# Mutating a nanobody against a Spirulina CheW-like domain-containing protein

Target, the CheW-like domain-containing protein from Spirulina (possibly one domain of it): MDRDRSSTLQAHQIVCLADPQARLYAEVIQVMPQRQTCWVRPTLLVVADQVYNLDHCPDIIWPIAGFRPALDTEVIPLLGNTAASPLGCQYLRQFLHRLT

Starting nanobody binder, numbered sequentially like the target: EVQLVESGGGVVQPGGSLRLSCVASRITYDILIAAWYRQTPGNQRDWLATIMYNGRTYYADSVKGRFTVSRDNAKNTVYLQMNSLRPEDTALYYCRDDVGGYWGQGTLVTVSS

A model of the two together, with the target as the first chain:
């Protein structure tokens, strides 16, 4: 059963949500098309050349329309330089607040 | 540290209306995306409606046209207006913060004559 063309996004995909100040990378856990949202697990937040690991942040449910698929070429270089900071979740929340 | 608190549940006749409220326990905590669910014994929680901080709304087909979700961001409060209530709407109603992951403890709605 193929469901990839009936939704923009698929489970296990890495997606990006961005504004001019920051980029969020997250893993899609489940797409909920009838709600026009998806359940995603935040992975990395990029702010002003700093990369924050978001492993301790809660999963979020967010509108599908805001996400685009992430390119491998943009994600792979970020994995080696993450800041281990408790502020990552705070910055994530500030970022999301700007988009709503 | 943050708790959501639902209120407004009660007993109402079929065809009646109720308005539920959901508020965060911390005055400085904004509920960015709020969703309402309901649950009957032995069943999983059913999604009903979602409202974004900017006011955009989404509804399950089962309640569209009868239920309205709204919010007052100055009061950090989310509402569910339920009209034309039926006995099958009897359930425990929950508010959830879809960004923070917090659930309320629920407010009981009973529709009976």
């Amino acid at each position: 059963m193929d469901r990839d063309r009936s939704s923009t996004l698929q489970a296990h995909q890495i997606v990006c949500l961005a504004d001019p100040q920051a980029r969020l990378y997250a893993e899609v856990i489940q797409v909920m098309p009838q709600r026009q949202t998806c359940w995603v697990r935040p992975t990395l937040l990029v702010v002003a050349d700093q990369v924050y690991n978001l492993d301790h942040c809660p999963d979020i449910i967010w509108p599908i329309a805001g996400f685009r698929p992430a390119l491998d070429t943009e994600v792979i270089p970020l994995l080696g330089n993450t800041a281990a900071s408790p502020l990552g979740c705070q910055y994530l929340r500030q970022f999301l607040h700007r988009l709503t | 540290e943050v708790q959501l608190v639902e209120s407004g549940g009660g007993v109402v006749q079929p065809g009646g209306s109720l308005r539920l409220s959901c508020v965060a326990s911390r005055i400085t905590y904004d509920i960015l995306i709020a969703a309402w669910y309901r649950q009957t014994p032995g069943n999983q929680r059913d999604w009903l409606a979602t409202i974004m901080y900017n006011g955009r709304t989404y509804y399950a087909d089962s309640v569209k046209g009868r239920f309205t979700v709204s919010r007052d961001n100055a009061k950090n409060t989310v509402y569910l207006q339920m009209n034309s209530l039926r006995p099958e709407d009897t359930a425990l109603y929950y508010c959830r913060d879809d960004v923070g992951g917090y659930w309320g403890q629920g407010t009981l709605v009973t529709v009976s004559s």

All structures and binding outcomes here were computed, not measured.

## 1. L32V+D98S

The L32V+D98S mutant was predicted to perform worse against the target than the baseline, the best design so far and at this point the starting nanobody. In CDR1, binder L32 had rested against target helix residues R93, L96 and H97. In CDR3, binder D98 had lain along target strand residue I61, sharing a backbone-to-backbone hydrogen bond. The mutant could not be placed reliably, and the effects of the two shortened side chains could not be separated.

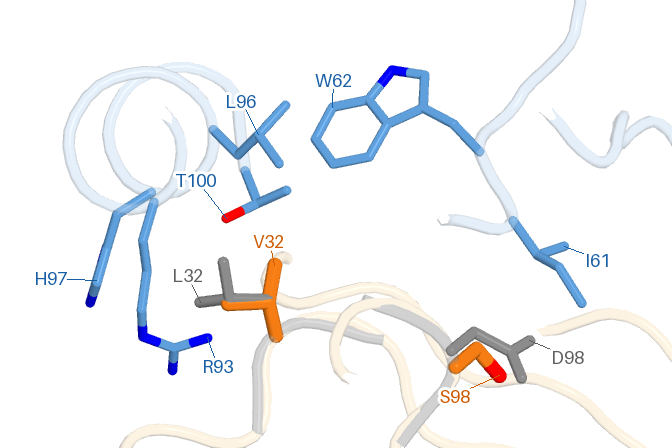
L32V+D98S laid onto the earlier pose near target I61, W62, R93, L96 and H97, with old side chains gray, new ones orange and target residues blue. Only one of the repeated predictions is pictured each time, with dashes for its possible hydrogen bonds; the text goes by what most predictions agree on, which may be fewer bonds.

## 2. L32F

With L32F, predicted binding was far looser than the baseline's. The leucine's contacts with target R93, L96 and H97 gave way to an uncertain pose. Phenylalanine is also hydrophobic, so the likely trouble was shape: a broad, rigid ring may not fit against this helix.

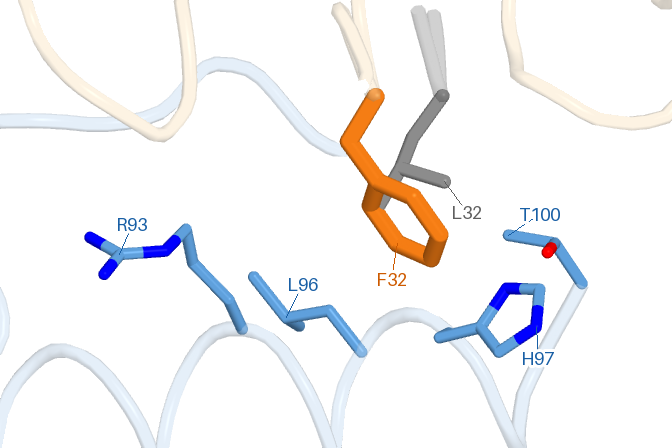
L32F beside target R93, L96, H97 and T100.

## 3. D98L

D98L strongly disfavored complex formation in the prediction. Leucine could in principle have kept the backbone hydrogen bond to target I61 and offered it a nonpolar neighbor, yet no dependable binding mode emerged. This suggested that the acidic side chain mattered too.

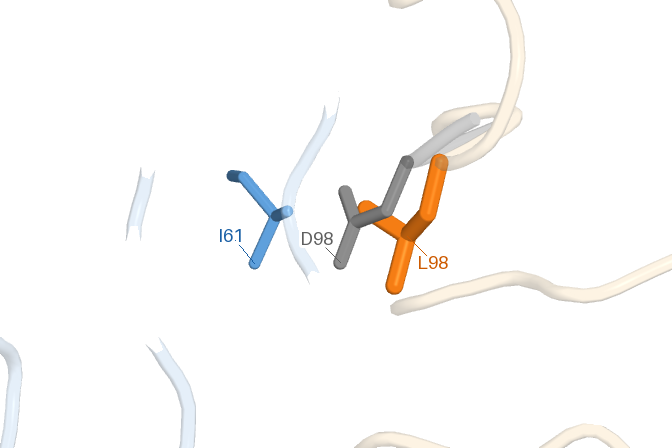
D98L laid onto the earlier pose beside target I61.

## 4. R96K

In the R96K mutant, predicted recognition of the target was poorer than in the baseline. Binder R96, in CDR3, only grazed target I61, and lysine did the same while keeping the positive charge. The contacts did not explain the loss.

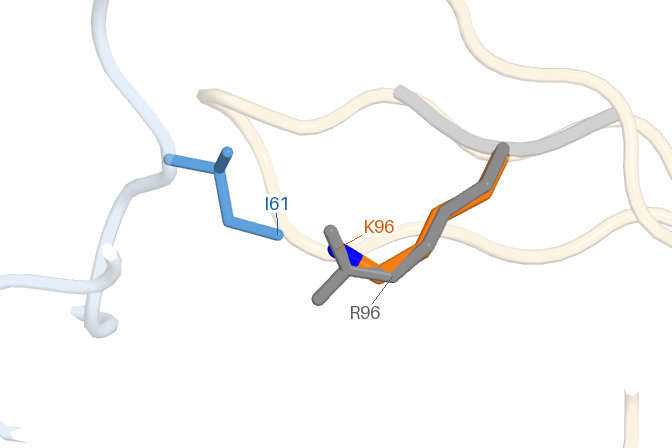
R96K near target I61.

## 5. L32V+Y53R

Against the target, L32V+Y53R was computed to perform far worse than the baseline. Binder L32 had covered target R93, L96 and H97, while Y53 in CDR2 had leaned on target H97 and T100. The mutant had no well-defined pose. Trimming one side chain and replacing an aromatic ring with a flexible cation may have weakened the hold on H97 from two directions, though neither mutation could be blamed individually.

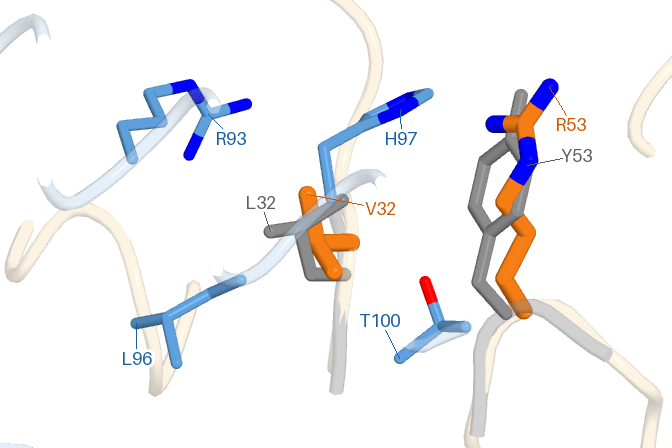
L32V+Y53R with target R93, L96, H97 and T100.

## 6. Y29E+V99I

Y29E+V99I gave a binder predicted to be much looser than the baseline. Binder Y29, in CDR1, had both lain against target R93 and hydrogen-bonded to it, and V99 in CDR3 had touched target W62. A glutamate near an arginine and one extra carbon near a tryptophan were chemically plausible, but together they left the binder's placement unresolved.

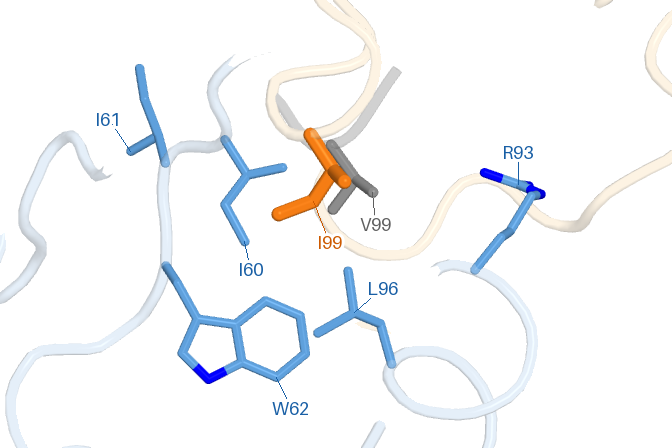
V99I laid onto the earlier pose among target I60, I61, W62, R93 and L96.

## 7. T50Q

T50Q was predicted to favor complex formation. Binder T50, in CDR2, had made no consistent contact with the target, whereas the longer glutamine just reached target R35 and T37. Its amide may have suited this polar patch, although such light contact was only a partial explanation. T50Q was carried forward into the baseline.

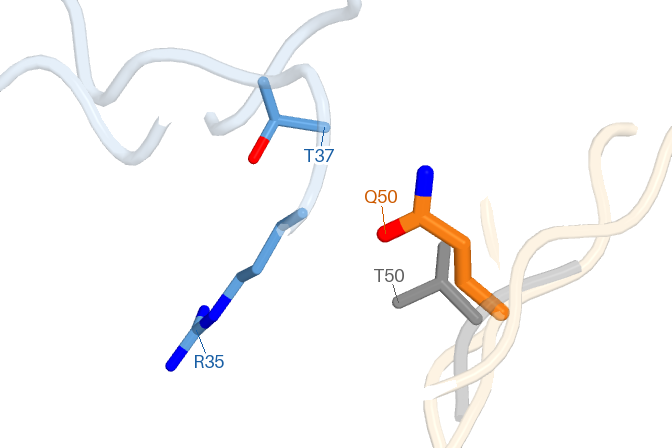
T50Q near target R35 and T37.

## 8. Y29D

Modelled recognition of the target was poorer with Y29D than in the baseline. The aspartate stayed against target R93 and replaced the tyrosine's hydrogen bond with a salt bridge. Charge pairing apparently did not make up for the ring, which can cover more of an arginine and costs less to take out of water.

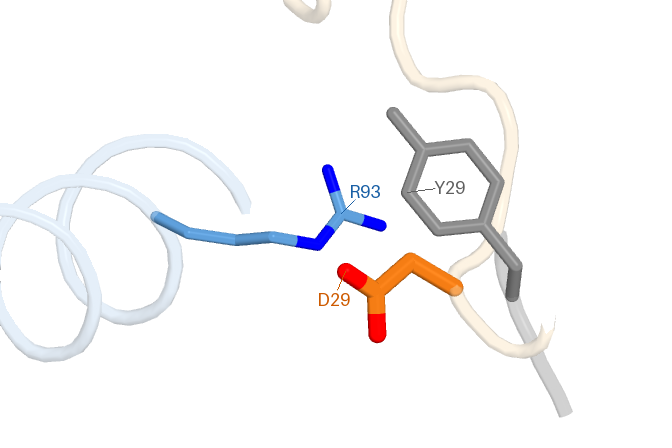
Y29D beside target R93.

## 9. Y58D+D98Y

The Y58D+D98Y mutant fared far worse than the baseline in the prediction. Binder Y58, in CDR2, had rested on target Q36, and D98 had paired with the strand at target I61. No trustworthy pose remained. Losing the acid at position 98 echoed D98L, but Y58D could also have contributed.

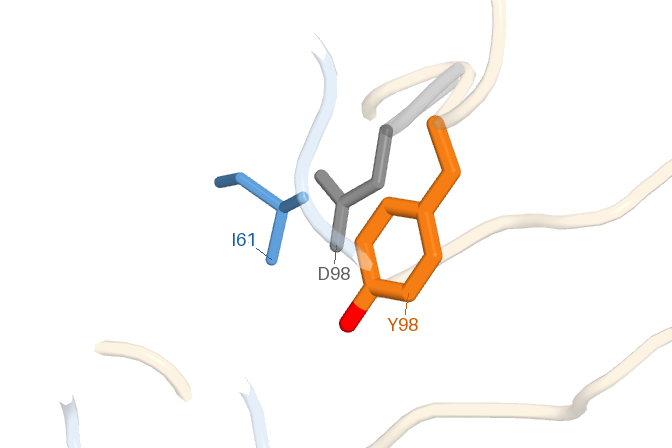
D98Y laid onto the earlier pose next to target I61.

## 10. Y53S+R96S

With Y53S+R96S, the binder was expected to be far looser than the baseline. Serine removed both the ring that had met target H97 and T100 and the long side chain that had brushed target I61. The complex could not be modelled with confidence. Lost surface at binder position 53 was a plausible cause, but even a conservative change at binder position 96 had been unfavorable.

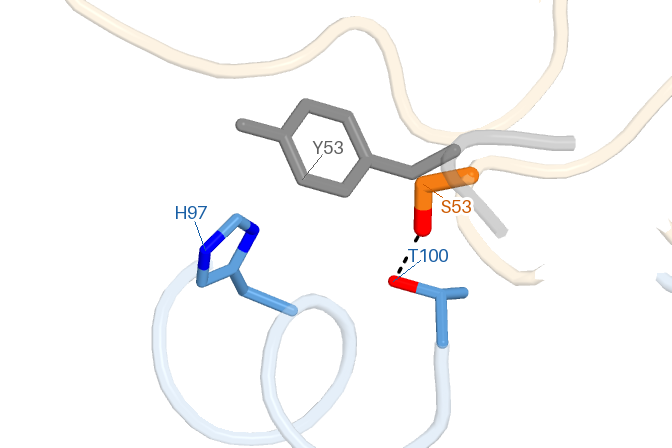
Y53S with target H97 and T100.

## 11. Y53V

Y53V was computed to disfavor complex formation strongly. Valine kept the contact with target T100 but lost the one with H97. As a single mutation, it pointed to the tyrosine's value: a short aliphatic side chain probably could not replace a ring lying against the histidine.

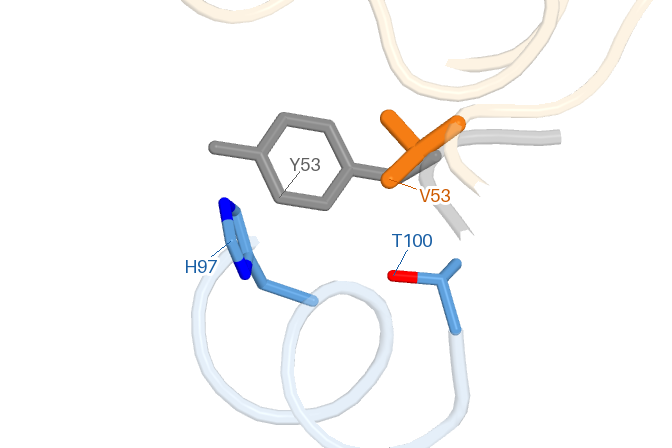
Y53V beside target H97 and T100.

## 12. V99W

In the V99W mutant, predicted recognition was far poorer than in the baseline. The small valine had sat against target W62, and with tryptophan there the pose became uncertain. The large indole probably lacked room at this spot.

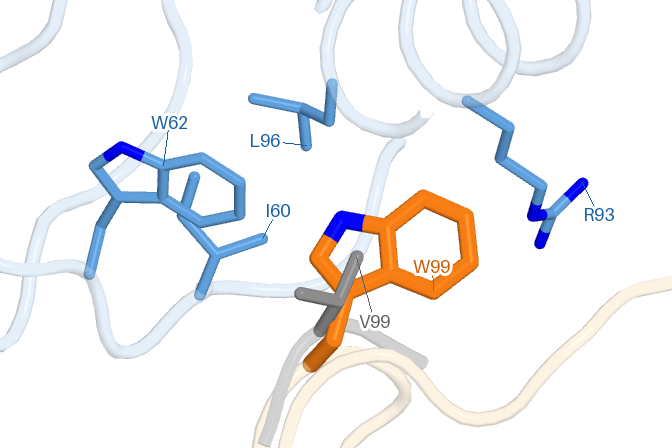
V99W among target I60, W62, R93 and L96.

## 13. L32I+Y58G

Against the target, L32I+Y58G was predicted to outperform the baseline. Isoleucine, which branches closer to the backbone than leucine, kept target R93 and H97 and traded L96 for W62. Glycine at binder position 58 gave up the contact with target Q36, which was evidently dispensable. This mutant alone could not show which change helped. Both joined T50Q in the baseline.

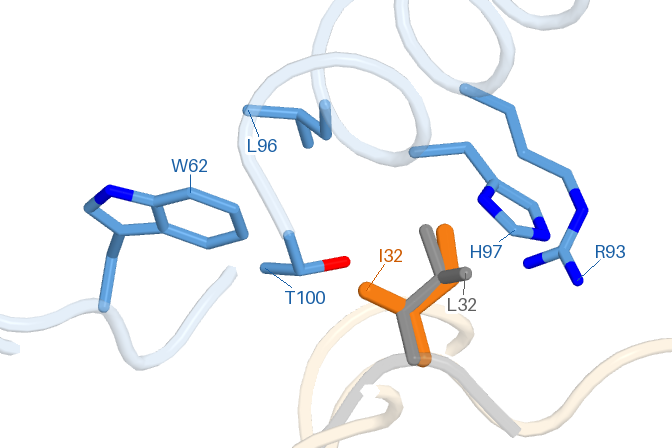
L32I with target W62, R93, L96, H97 and T100.

## 14. D98T

D98T left the binder far looser than the baseline, by prediction. In this baseline, binder D98 formed a salt bridge with target R35 in addition to its side-chain contact and backbone hydrogen bond with I61. Neutral threonine could not supply that charge pairing, and the mutant found no reliable pose. As with leucine, loss of the acid was a likely reason.

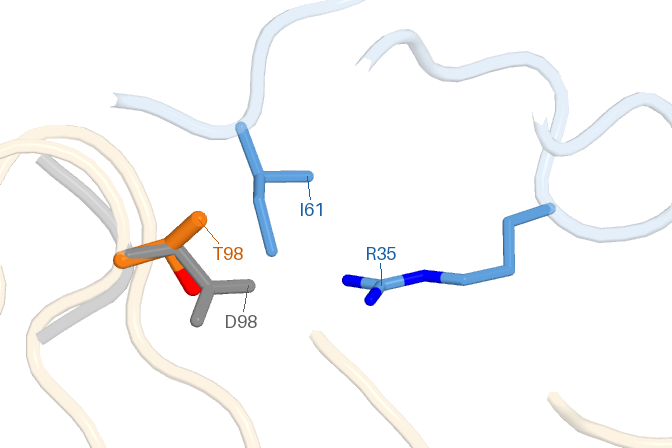
D98T laid onto the earlier pose near target R35 and I61.

## 15. I32L

The reversion I32L left predicted complex formation about unchanged. Leucine regained target L96 and released W62, keeping R93 and H97. Elsewhere, binder Y53 gained contact with target T100, and binder D30 no longer pressed against target H97. Either isomer thus seemed to fill position 32, which implied that Y58G had supplied the gain in mutant 13, for reasons the contacts did not reveal. The baseline kept I32.

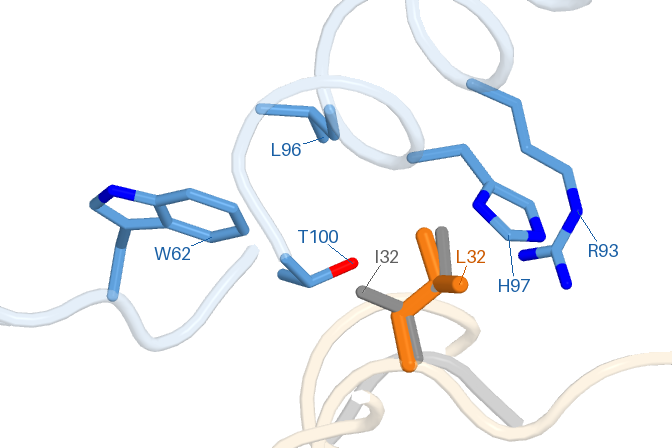
I32L with target W62, R93, L96, H97 and T100.

## 16. I33Q+Y53R

Computed recognition by I33Q+Y53R was far poorer than the baseline's. In CDR1, binder position 33 exchanged its nonpolar contact with target W62 for a hydrogen bond to the backbone of target I61. The new arginine stayed against target H97 and hydrogen-bonded to it. Binder M52 also reached target W62, and binder D97 formed a salt bridge with target R93. These added contacts apparently did not repay the loss of the isoleucine and the aromatic ring, though the cost of each was unknown.

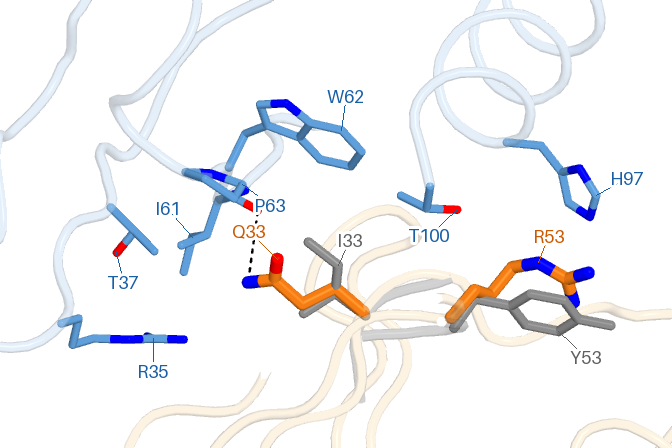
I33Q+Y53R among target R35, T37, I61, W62, P63, H97 and T100.

## 17. Y29L

The Y29L mutant was predicted to perform far worse than the baseline. Leucine touched target R93 and H97 but could not hydrogen-bond to R93. Nearby, binder I32 lost target R93, and binder D30 exchanged its packing and side-chain hydrogen bond with target H97 for a backbone hydrogen bond. Binder Q50 gained a hydrogen bond to the backbone of target R35, and binder Y53 reached target T100. Taken with Y29D, this suggested that position 29 needed tyrosine's combination of a flat ring and a polar tip.

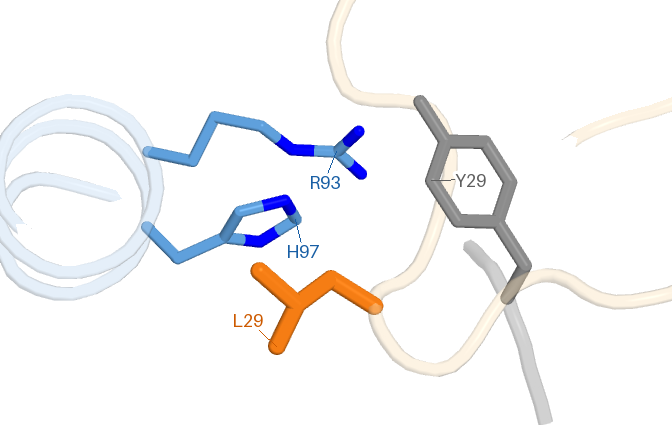
Y29L near target R93 and H97, with the old binder laid onto the new pose.

## 18. D98E

With D98E, predicted binding was tighter than the baseline's. Glutamate preserved the salt bridge with target R35, the backbone hydrogen bond with target I61 and the packing against that residue. Since the contacts were the same, the gain may have come from the extra methylene letting the carboxylate meet R35 more comfortably. D98E entered the baseline.

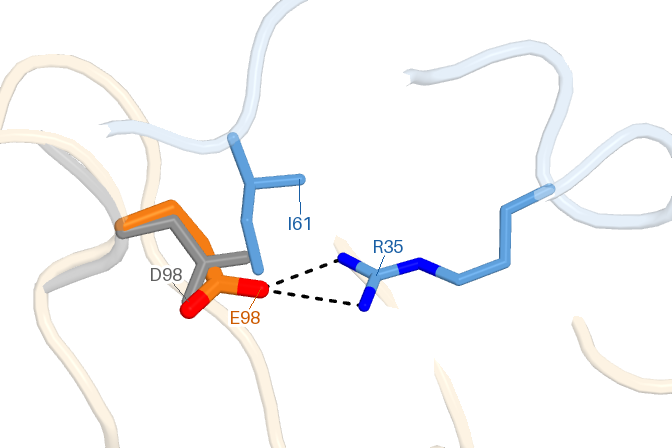
D98E beside target R35 and I61.

## 19. D30H+G100Y

D30H+G100Y strongly disfavored the complex in the model. In CDR1, binder D30 had lain against target H97 and hydrogen-bonded to it, while its backbone bonded to target R93. Histidine only skimmed target H97 and T100. In CDR3, binder G100 had been at the fringe of target P58, whereas tyrosine pressed against target R93 and H97 and hydrogen-bonded to the latter.

The pose shifted, and binder Y29 and I32 both lost target R93. Binder I33, Y53 and R56 gained contacts with target P63, T100 and Q36, respectively, but these did not compensate. The new ring may have displaced CDR1 from the helix, or losing D30 may have released it.

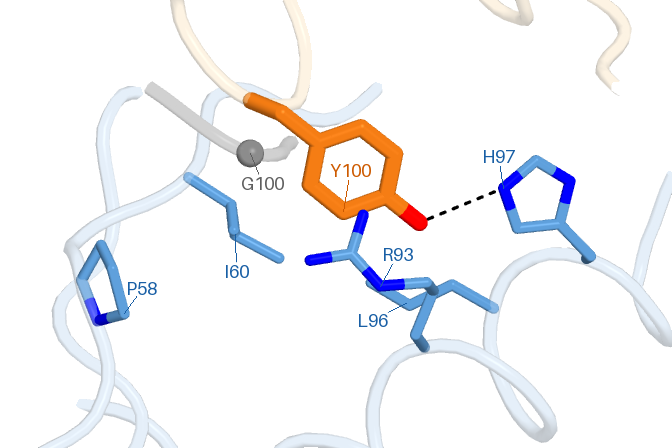
G100Y among target P58, I60, R93, L96 and H97.

## The best design and what the target favored

The best design was mutant 18, carrying L32I+T50Q+Y58G+D98E. It was predicted to bind far better than the starting nanobody, with a confidently modelled interface.

Final sequence: EVQLVESGGGVVQPGGSLRLSCVASRITYDIIIAAWYRQTPGNQRDWLAQIMYNGRTGYADSVKGRFTVSRDNAKNTVYLQMNSLRPEDTALYYCRDEVGGYWGQGTLVTVSS

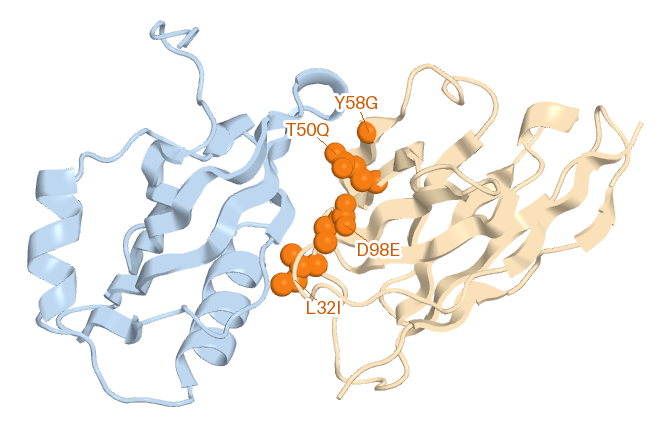
The final complex, with the target pale blue, the binder pale orange and side chains that differ from the start as orange spheres.

At the target's R93 and H97 helix, the predictions favored tyrosines at binder positions 29 and 53, and isoleucine or leucine at 32. Binder D30 added hydrogen bonds to both target residues. Around target W62 and P63, the best design kept nonpolar side chains at binder I33, M52 and V99, although only position 99 was mutated alone. Binder M52 and N54 also met target T100.

At target R35 and I61, the predictions favored an acid at binder position 98, glutamate over aspartate, joining a salt bridge to backbone pairing with the strand. Glutamine was preferred to threonine at 50 and hydrogen-bonded to R35 in the final model, where binder framework residues Y37 and W47 also held that arginine. Glycine appeared preferable to tyrosine at binder position 58, and arginine to lysine at 96, without a clear structural reason.

The predictions argued against bulky rings at binder positions 32 and 99, neutral residues at 98, and giving up either tyrosine at the helix. New salt bridges or hydrogen bonds were not enough when they came at the expense of a well-fitted ring or nonpolar contact.